# Substitutions in a nanobody against a bacterial AsnC/Lrp protein

The target was a bacterial transcription regulator AsnC/Lrp ligand binding domain-containing protein.

Target sequence: MSAKAFVMVKVEPAATRKVVEQLKKLSGAVVYEVLGPYDIVLDIEADTQKDLTAVLRNSVRTQVGVTVSVTCICF

Starting nanobody, numbered sequentially: QVQLQESGGGLVQPGGSLRLSCAASGSEYKINVMGWYRQDPGKGRELVALIDDDGNPKYAGSVKGRFTISRDNAKNTVYLEMSSLKPEDTAVYYCNAEQYLSPFVEVDFWGQGTQVTVSS

Structure prediction before any mutation:
């Protein structure tokens, strides 16, 4: 059973390009650079909720230059 | 919007001790998890320690037994007491806070970082 979330990410301007490049390497992720209060919207899926949580904590939120993220978990 | 301010970093000799503090402000809601991450040059941020609002800690294996995390919920402040410091602990230490606004919505915030240097 797969798990899915949408993640809005705010990034320091100097780091945005590098963060986008790193996030695009994630399997199961579609990355959108956006104009708004956030800089990136991430559509991400994983095989399980446990796998999704791990990717979010270890590979998304920890990207250098991320200042805030909002995770909306899909039901 | 939560704002996080770290303090307490500095230069210390191997075997020494430091205490980091991170105060959270600007929140109407409780902060569910607070913690510390560190960044080596050329790498991403790596977990050091987390603590939930009940006071239950988690530690990275490399710091267990040497570092102690604690928090003061009345002040929305998290502390990292670092002892037996080693040169490999040298890093920028970042405070992180997580809020669970609902079962489906999580928000996390980062501080600006404080430098810890362990060197003779």
């Amino acid at each position: 059973m797969s798990a899915k979330a949408f993640v809005m990410v705010k990034v320091e301007p100097a780091a945005t390009r590098k963060v986008v490049e790193q996030l695009k390497k994630l399997s199961g992720a579609v990355v959108y650079e956006v104009l708004g209060p956030y800089d990136i919207v991430l559509d991400i899926e994983a095989d399980t909720q446990k796998d999704l949580t791990a990717v979010l904590r270890n590979s998304v939120r920890t990207q250098v230059g991320v200042t805030v993220s909002v995770t909306c978990i899909c039901f | 919007q939560v704002q996080l301010q770290e303090s307490g970093g500095g230069l210390v000799q191997p075997g020494g001790s430091l205490r980091l503090s991170c105060a959270a402000s600007g929140s109407e809601y409780k902060i569910n998890v607070m913690g510390w991450y560190r960044q080596d040059p050329g790498k991403g941020r790596e977990l050091v320690a987390l603590i939930d609002d009940d006071g239950n800690p988690k530690y990275a294996g490399s710091v267990k037994g040497r570092f102690t995390i604690s928090r003061d919920n009345a002040k929305n402040t998290v502390y990292l007491e670092m002892s037996s410091l080693k040169p490999e602990d040298t890093a920028v230490y970042y405070c992180n806070a997580e809020q669970y606004l609902s079962p489906f919505v999580e928000v996390d915030f980062w501080g600006q970082g404080t430098q810890v240097t362990v060197s003779s």

All structures, and all gains, losses and ties in binding, were computed rather than measured.

## 1. F104W

The F104W variant showed roughly unchanged predicted binding. In the binder's CDR3 loop, F104 had made a backbone hydrogen bond with target I73 and rested against target F75. Tryptophan kept the bond but lost the packing, while binder L50 gained contact with target R57. The starting design was retained.

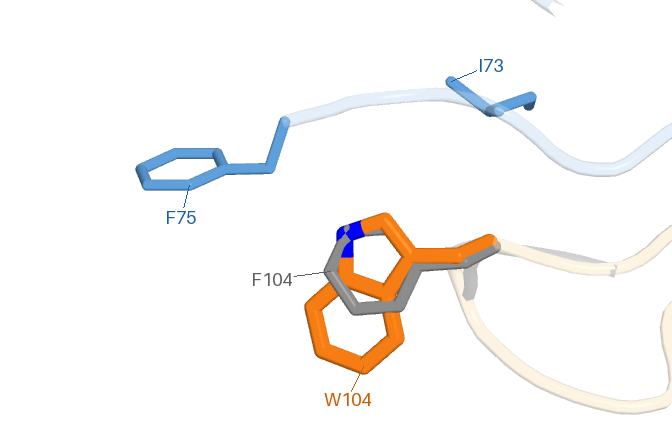
F104W beside target I73 and F75, with the old side chain gray, the new one orange and target residues blue. Only one of the repeated predictions is pictured each time, with dashes for its possible hydrogen bonds; the text goes by what most predictions agree on, which may be fewer bonds.

## 2. D108Q

Variant D108Q behaved as a weaker binder than the starting design in the prediction. CDR3 residue D108 had formed a salt bridge with target R61 and a side-chain hydrogen bond to target S69. Glutamine lost both, although it hydrogen-bonded to R61 and kept the backbone bond to S69. Binder E98 also lost its bridge to target R57. A neutral amide was probably a poorer partner for arginine than a carboxylate.

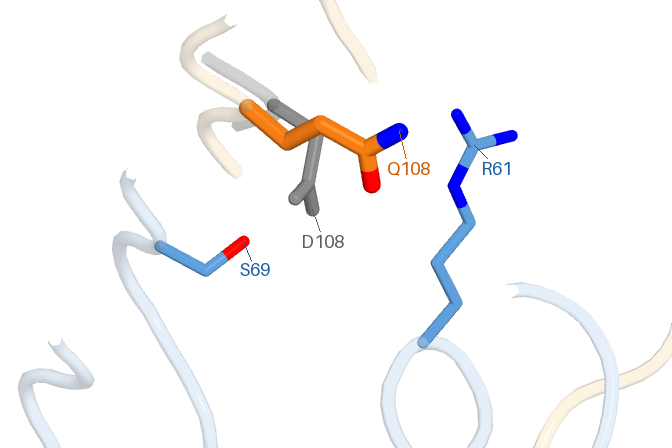
D108Q with target R61 and S69.

## 3. P103A/V107R/D108Y

For P103A/V107R/D108Y, the affinity estimate was a steep decline from the starting design. Binder P103 had only grazed target I73, but V107 had lain against target V70 and D108 had paired with target R61. The variant could not be placed reliably, so its contacts and the responsible substitution remained unknown.

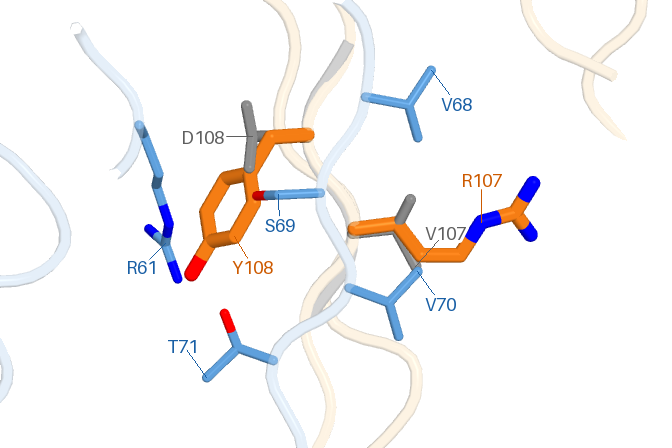
D108Y and V107R laid onto the earlier pose, with target R61, V68, S69, V70 and T71.

## 4. E98Q/F104Y/E106S

E98Q/F104Y/E106S was predicted to be strongly unfavorable relative to the starting design. It removed the CDR3 carboxylates that had paired with target R57 and R61, and added a hydroxyl to the ring beside target F75. Lost charge complementarity may have mattered, but no dependable complex emerged to show it.

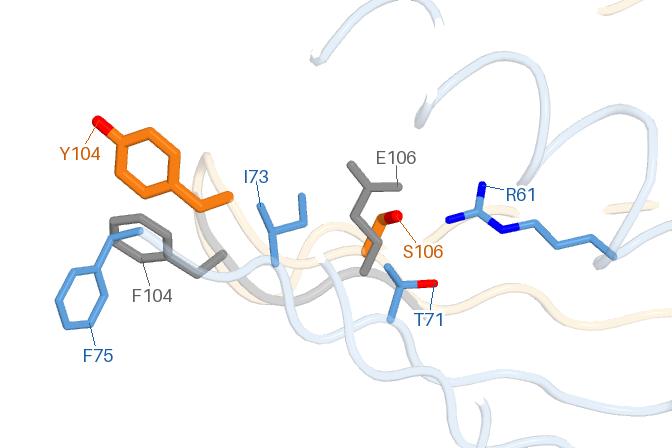
F104Y and E106S laid onto the earlier pose, with target R61, T71, I73 and F75.

## 5. E106F

With E106F, predicted affinity fell far below that of the starting design. Phenylalanine kept the backbone bond to target T71 and traded the salt bridge with target R61 for packing against target L56, T71 and I73. Nearby, binder F109 lost contact with target V68, and framework W110 lost its hydrogen bond to the target R61 backbone. The new packing apparently did not repay these losses.

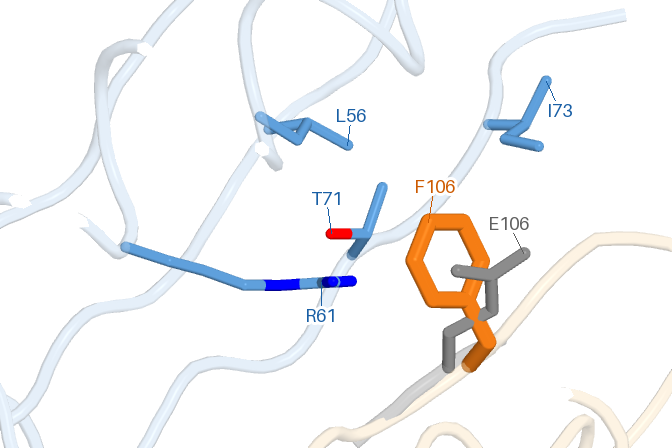
E106F with target L56, R61, T71 and I73.

## 6. E98G

The E98G variant showed greatly reduced predicted binding compared with the starting design. Glycine removed the side chain that had bridged to target R57, and no trustworthy binding mode was found. Glycine also makes a backbone more flexible, which may have unsettled the base of CDR3.

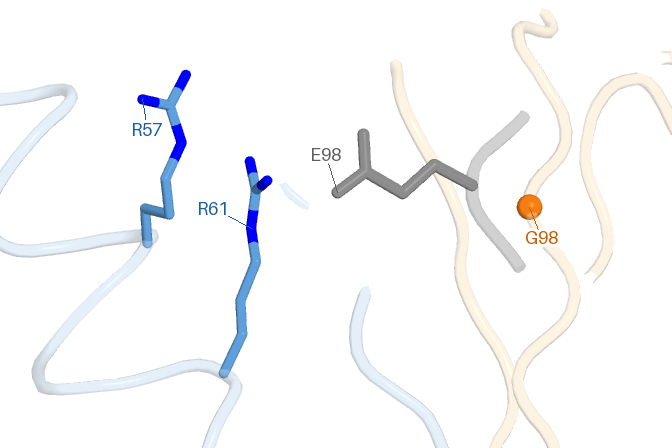
E98G with target R57 and R61.

## 7. E98H

Variant E98H was modelled as an improved binder and became the best design so far. Histidine gave up the bridge to target R57 and only brushed target R61. Framework R45 gained a backbone hydrogen bond with target T62, while binder Y37 and W110 stopped packing there and binder E106 lost its bridge to R61. These contacts did not clearly explain the gain, but they suggested that the R57 bridge was dispensable.

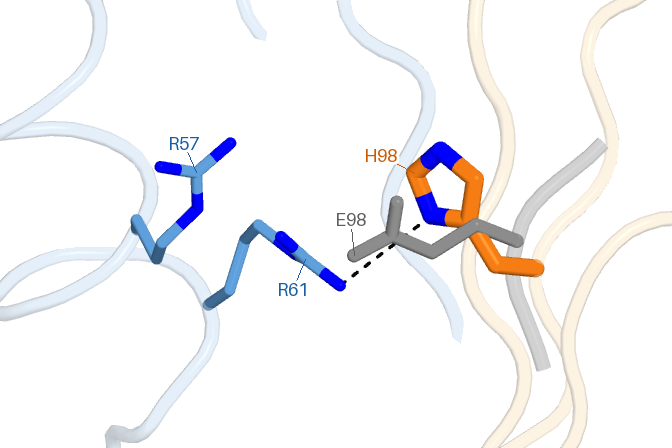
E98H with target R57 and R61.

## 8. F104I/V105A/E106R

The affinity estimate for F104I/V105A/E106R was a large drop from the E98H design. There, binder F104 had covered target I73 and F75, while V105 had made only glancing contact. The variant shrank both and put a positive charge near the target's arginines. Repulsion was plausible, but the complex was too uncertain to interpret.

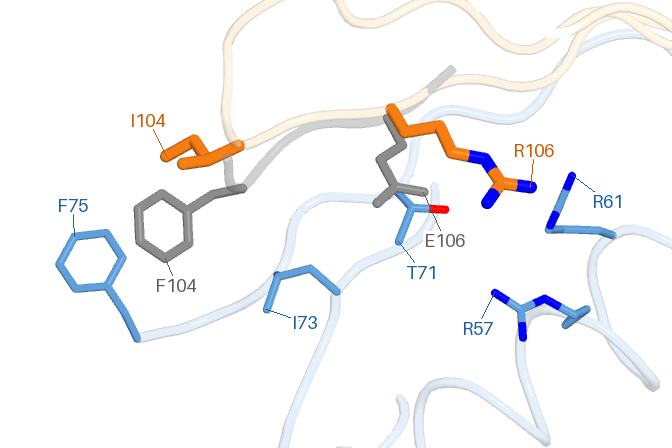
F104I and E106R laid onto the earlier pose, with target R57, R61, T71, I73 and F75.

## 9. H98D/F104L/F109S

H98D/F104L/F109S was computed to be highly unfavorable against the E98H design. Besides placing an acid near target R61, it removed the aromatic rings that had met target I73, F75 and V68. Reduced hydrophobic coverage might have contributed, although no reliable pose was obtained.

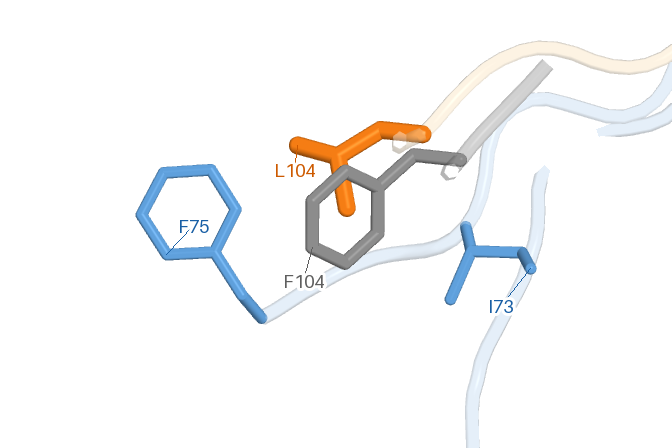
F104L with target I73 and F75.

## 10. H98Y

With H98Y, expected affinity fell sharply from the best design so far. Tyrosine leaned on target R61, which histidine had scarcely reached, and binder W110 regained its packing with target T62. The contacts did not explain the decline, a reminder that added contact need not improve a design.

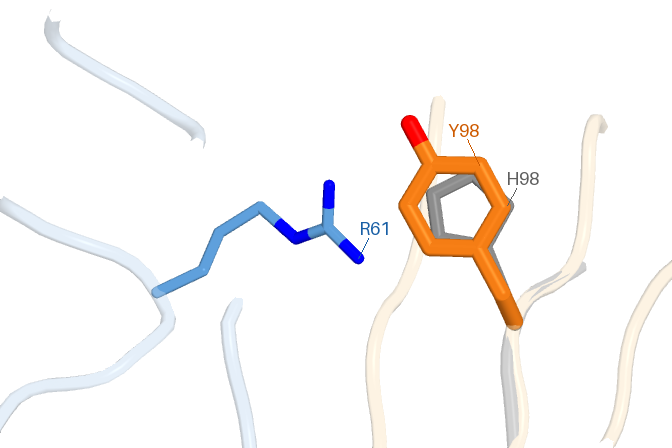
H98Y with target R61.

## 11. N96S/F104D/E106D

The N96S/F104D/E106D variant showed weaker predicted binding than the E98H design. At the start of CDR3, serine lost the marginal contact of N96 with target R61. Both aspartates kept their backbone bonds to target I73 and T71, but the packing of F104 against target I73 and F75 disappeared. A carboxylate probably suited that nonpolar patch poorly, though it was not tested alone.

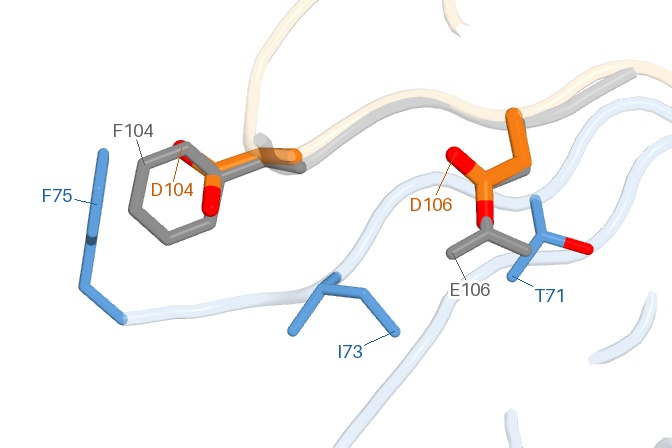
F104D and E106D with target T71, I73 and F75.

## 12. N96Q/F104A/V105P

Variant N96Q/F104A/V105P was modelled as a severely compromised binder relative to the E98H design. Its placement on the target was unresolved. Glutamine lengthened a side chain near target R61, and alanine removed the ring facing target I73 and F75. Proline restricts the backbone and may have distorted the stretch of CDR3 that paired with the target's strand.

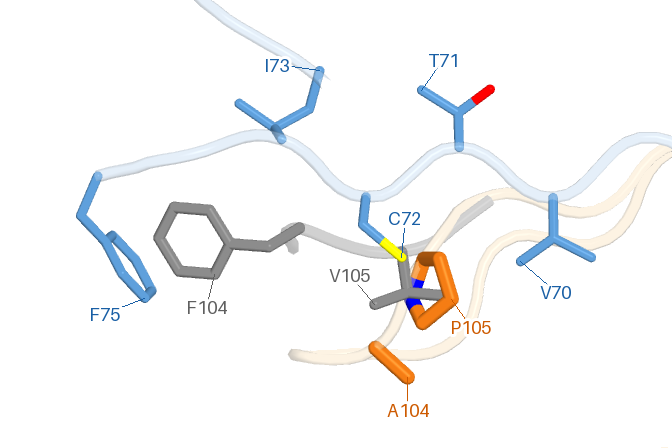
V105P and F104A with target V70, T71, C72, I73 and F75.

## 13. H98W

For H98W, the affinity estimate was a decline from the best design so far. Where histidine had skimmed target R61, tryptophan lay against target R57. Binder Y100 and D108 gained hydrogen bonds to target R57 and S69, respectively, but binder R45 lost its backbone bond with target T62. Together with H98Y, this suggested that large aromatic rings fitted position 98 poorly.

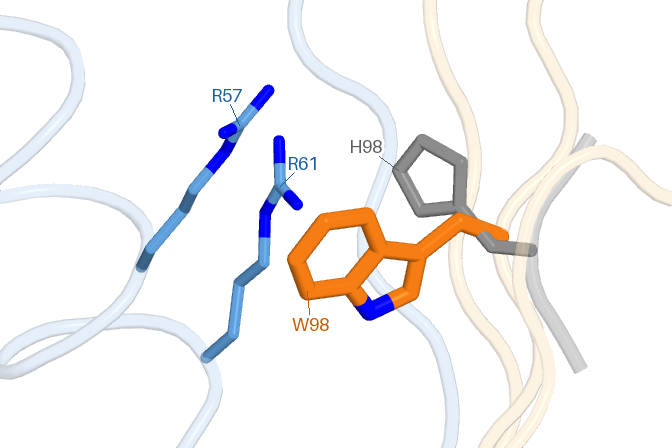
H98W with target R57 and R61.

## 14. E106D/V107R/D108Y

E106D/V107R/D108Y was predicted to be very unfavorable compared with the E98H design. CDR3 slid along the target's strand: the backbone of binder residue 106 paired with target S69 instead of T71, and that of 108 with target T67 instead of S69. Binder D106 took over the bridge to target R61, and V105 replaced residue 107 against target V70. Framework Q39 and R45 lost their hold on target V64 and T62, a likely cost of the shift.

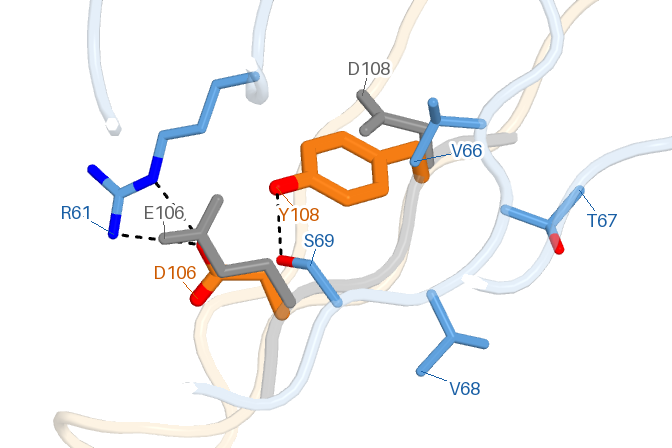
D108Y and E106D, with the old binder laid onto the new pose, beside target R61 and V66 through S69.

## 15. N96F/H98E/E106W

With N96F/H98E/E106W, predicted affinity rose greatly over the E98H design, making this the best design so far. Binder F96 packed against target R61, as did framework Y37, and the restored E98 formed a salt bridge with R61 rather than its original partner, target R57. Binder W106 kept the backbone bond to target T71 and added packing against target L56, T71 and I73.

E106F had reached the same patch and fared badly, so filling it was not sufficient. Perhaps an aromatic residue at 106 helped once F96 and E98 engaged R61, or perhaps tryptophan simply fitted better. No variant separated these possibilities, and the substitutions were carried forward together.

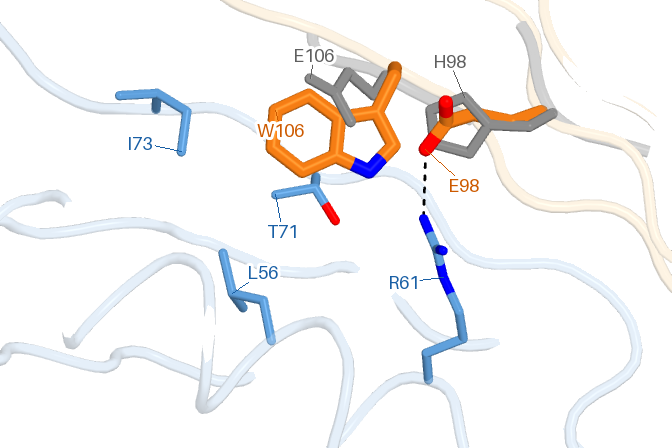
E106W and H98E with target L56, R61, T71 and I73.

## 16. Y100D/W106A/D108Y

The Y100D/W106A/D108Y variant showed much weaker predicted binding than the best design so far. Binder Y100 had hardly reached target R57, but the other substitutions removed the indole covering target L56, T71 and I73 and a carboxylate paired with target R61. Either loss could have mattered, and no credible complex was available to distinguish them.

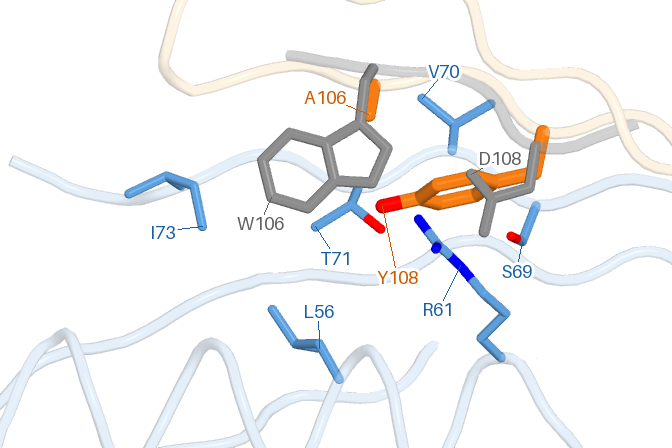
D108Y and W106A laid onto the earlier pose, with target L56, R61, S69, V70, T71 and I73.

## 17. W106F/D108S/F109W

Variant W106F/D108S/F109W behaved in the prediction as a far poorer binder than the best design so far. The smaller F106 no longer reached target L56, S108 could not form the salt bridge with target R61, and binder F96 also lost contact with R61. W109 met target V68 as phenylalanine had. The backbone bonds at 106 and 108 survived, pointing to side-chain losses as the likely cause.

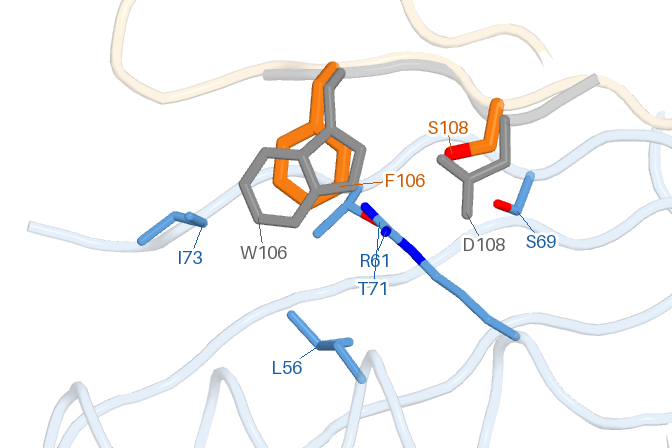
W106F and D108S with target L56, R61, S69, T71 and I73.

## The final design and what the target wants

The best design overall was variant 15, predicted to bind far better than the start. Because position 98 had returned to glutamate, it differed only by N96F/E106W.

Final sequence: QVQLQESGGGLVQPGGSLRLSCAASGSEYKINVMGWYRQDPGKGRELVALIDDDGNPKYAGSVKGRFTISRDNAKNTVYLEMSSLKPEDTAVYYCFAEQYLSPFVWVDFWGQGTQVTVSS

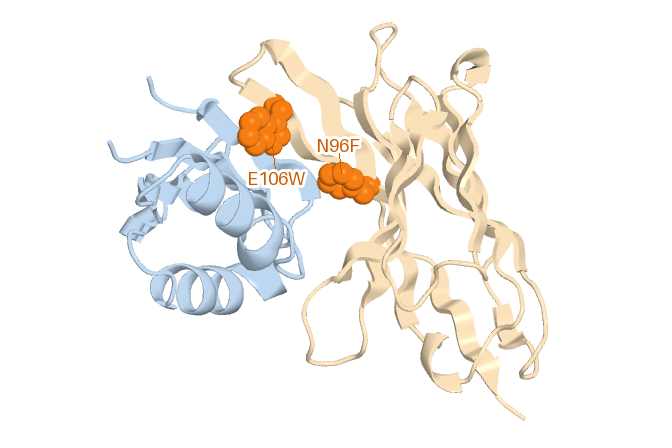
The final complex, with the target pale blue, the binder pale orange and the N96F and E106W side chains as orange spheres.

The predictions favored a binder that ran alongside the target's strand, with the backbones of binder residues 104, 106, 108 and 110 bonded to target I73, T71, S69 and T67. Hydrophobic binder side chains covered this stretch: an aromatic at 104 near target I73 and F75, W106 on target L56, T71 and I73, valines at 105 and 107 on target C72 and V70, and F109 on target V68. Framework Q39 and R45 held the target loop from T62 to V66.

They also favored surrounding target R61 with acids at binder positions 98 and 108 and aromatic rings at 37, 96 and 110, although F96 and W106 were supported only in combination, alongside E98.

The clearest things to avoid, from single substitutions, were glutamine in place of D108, glycine or a large aromatic at 98, and E106F on its own. Combinations that put arginine at 106 or 107, proline at 105 or a non-aromatic residue at 104 were also disfavored, though their individual effects were not resolved.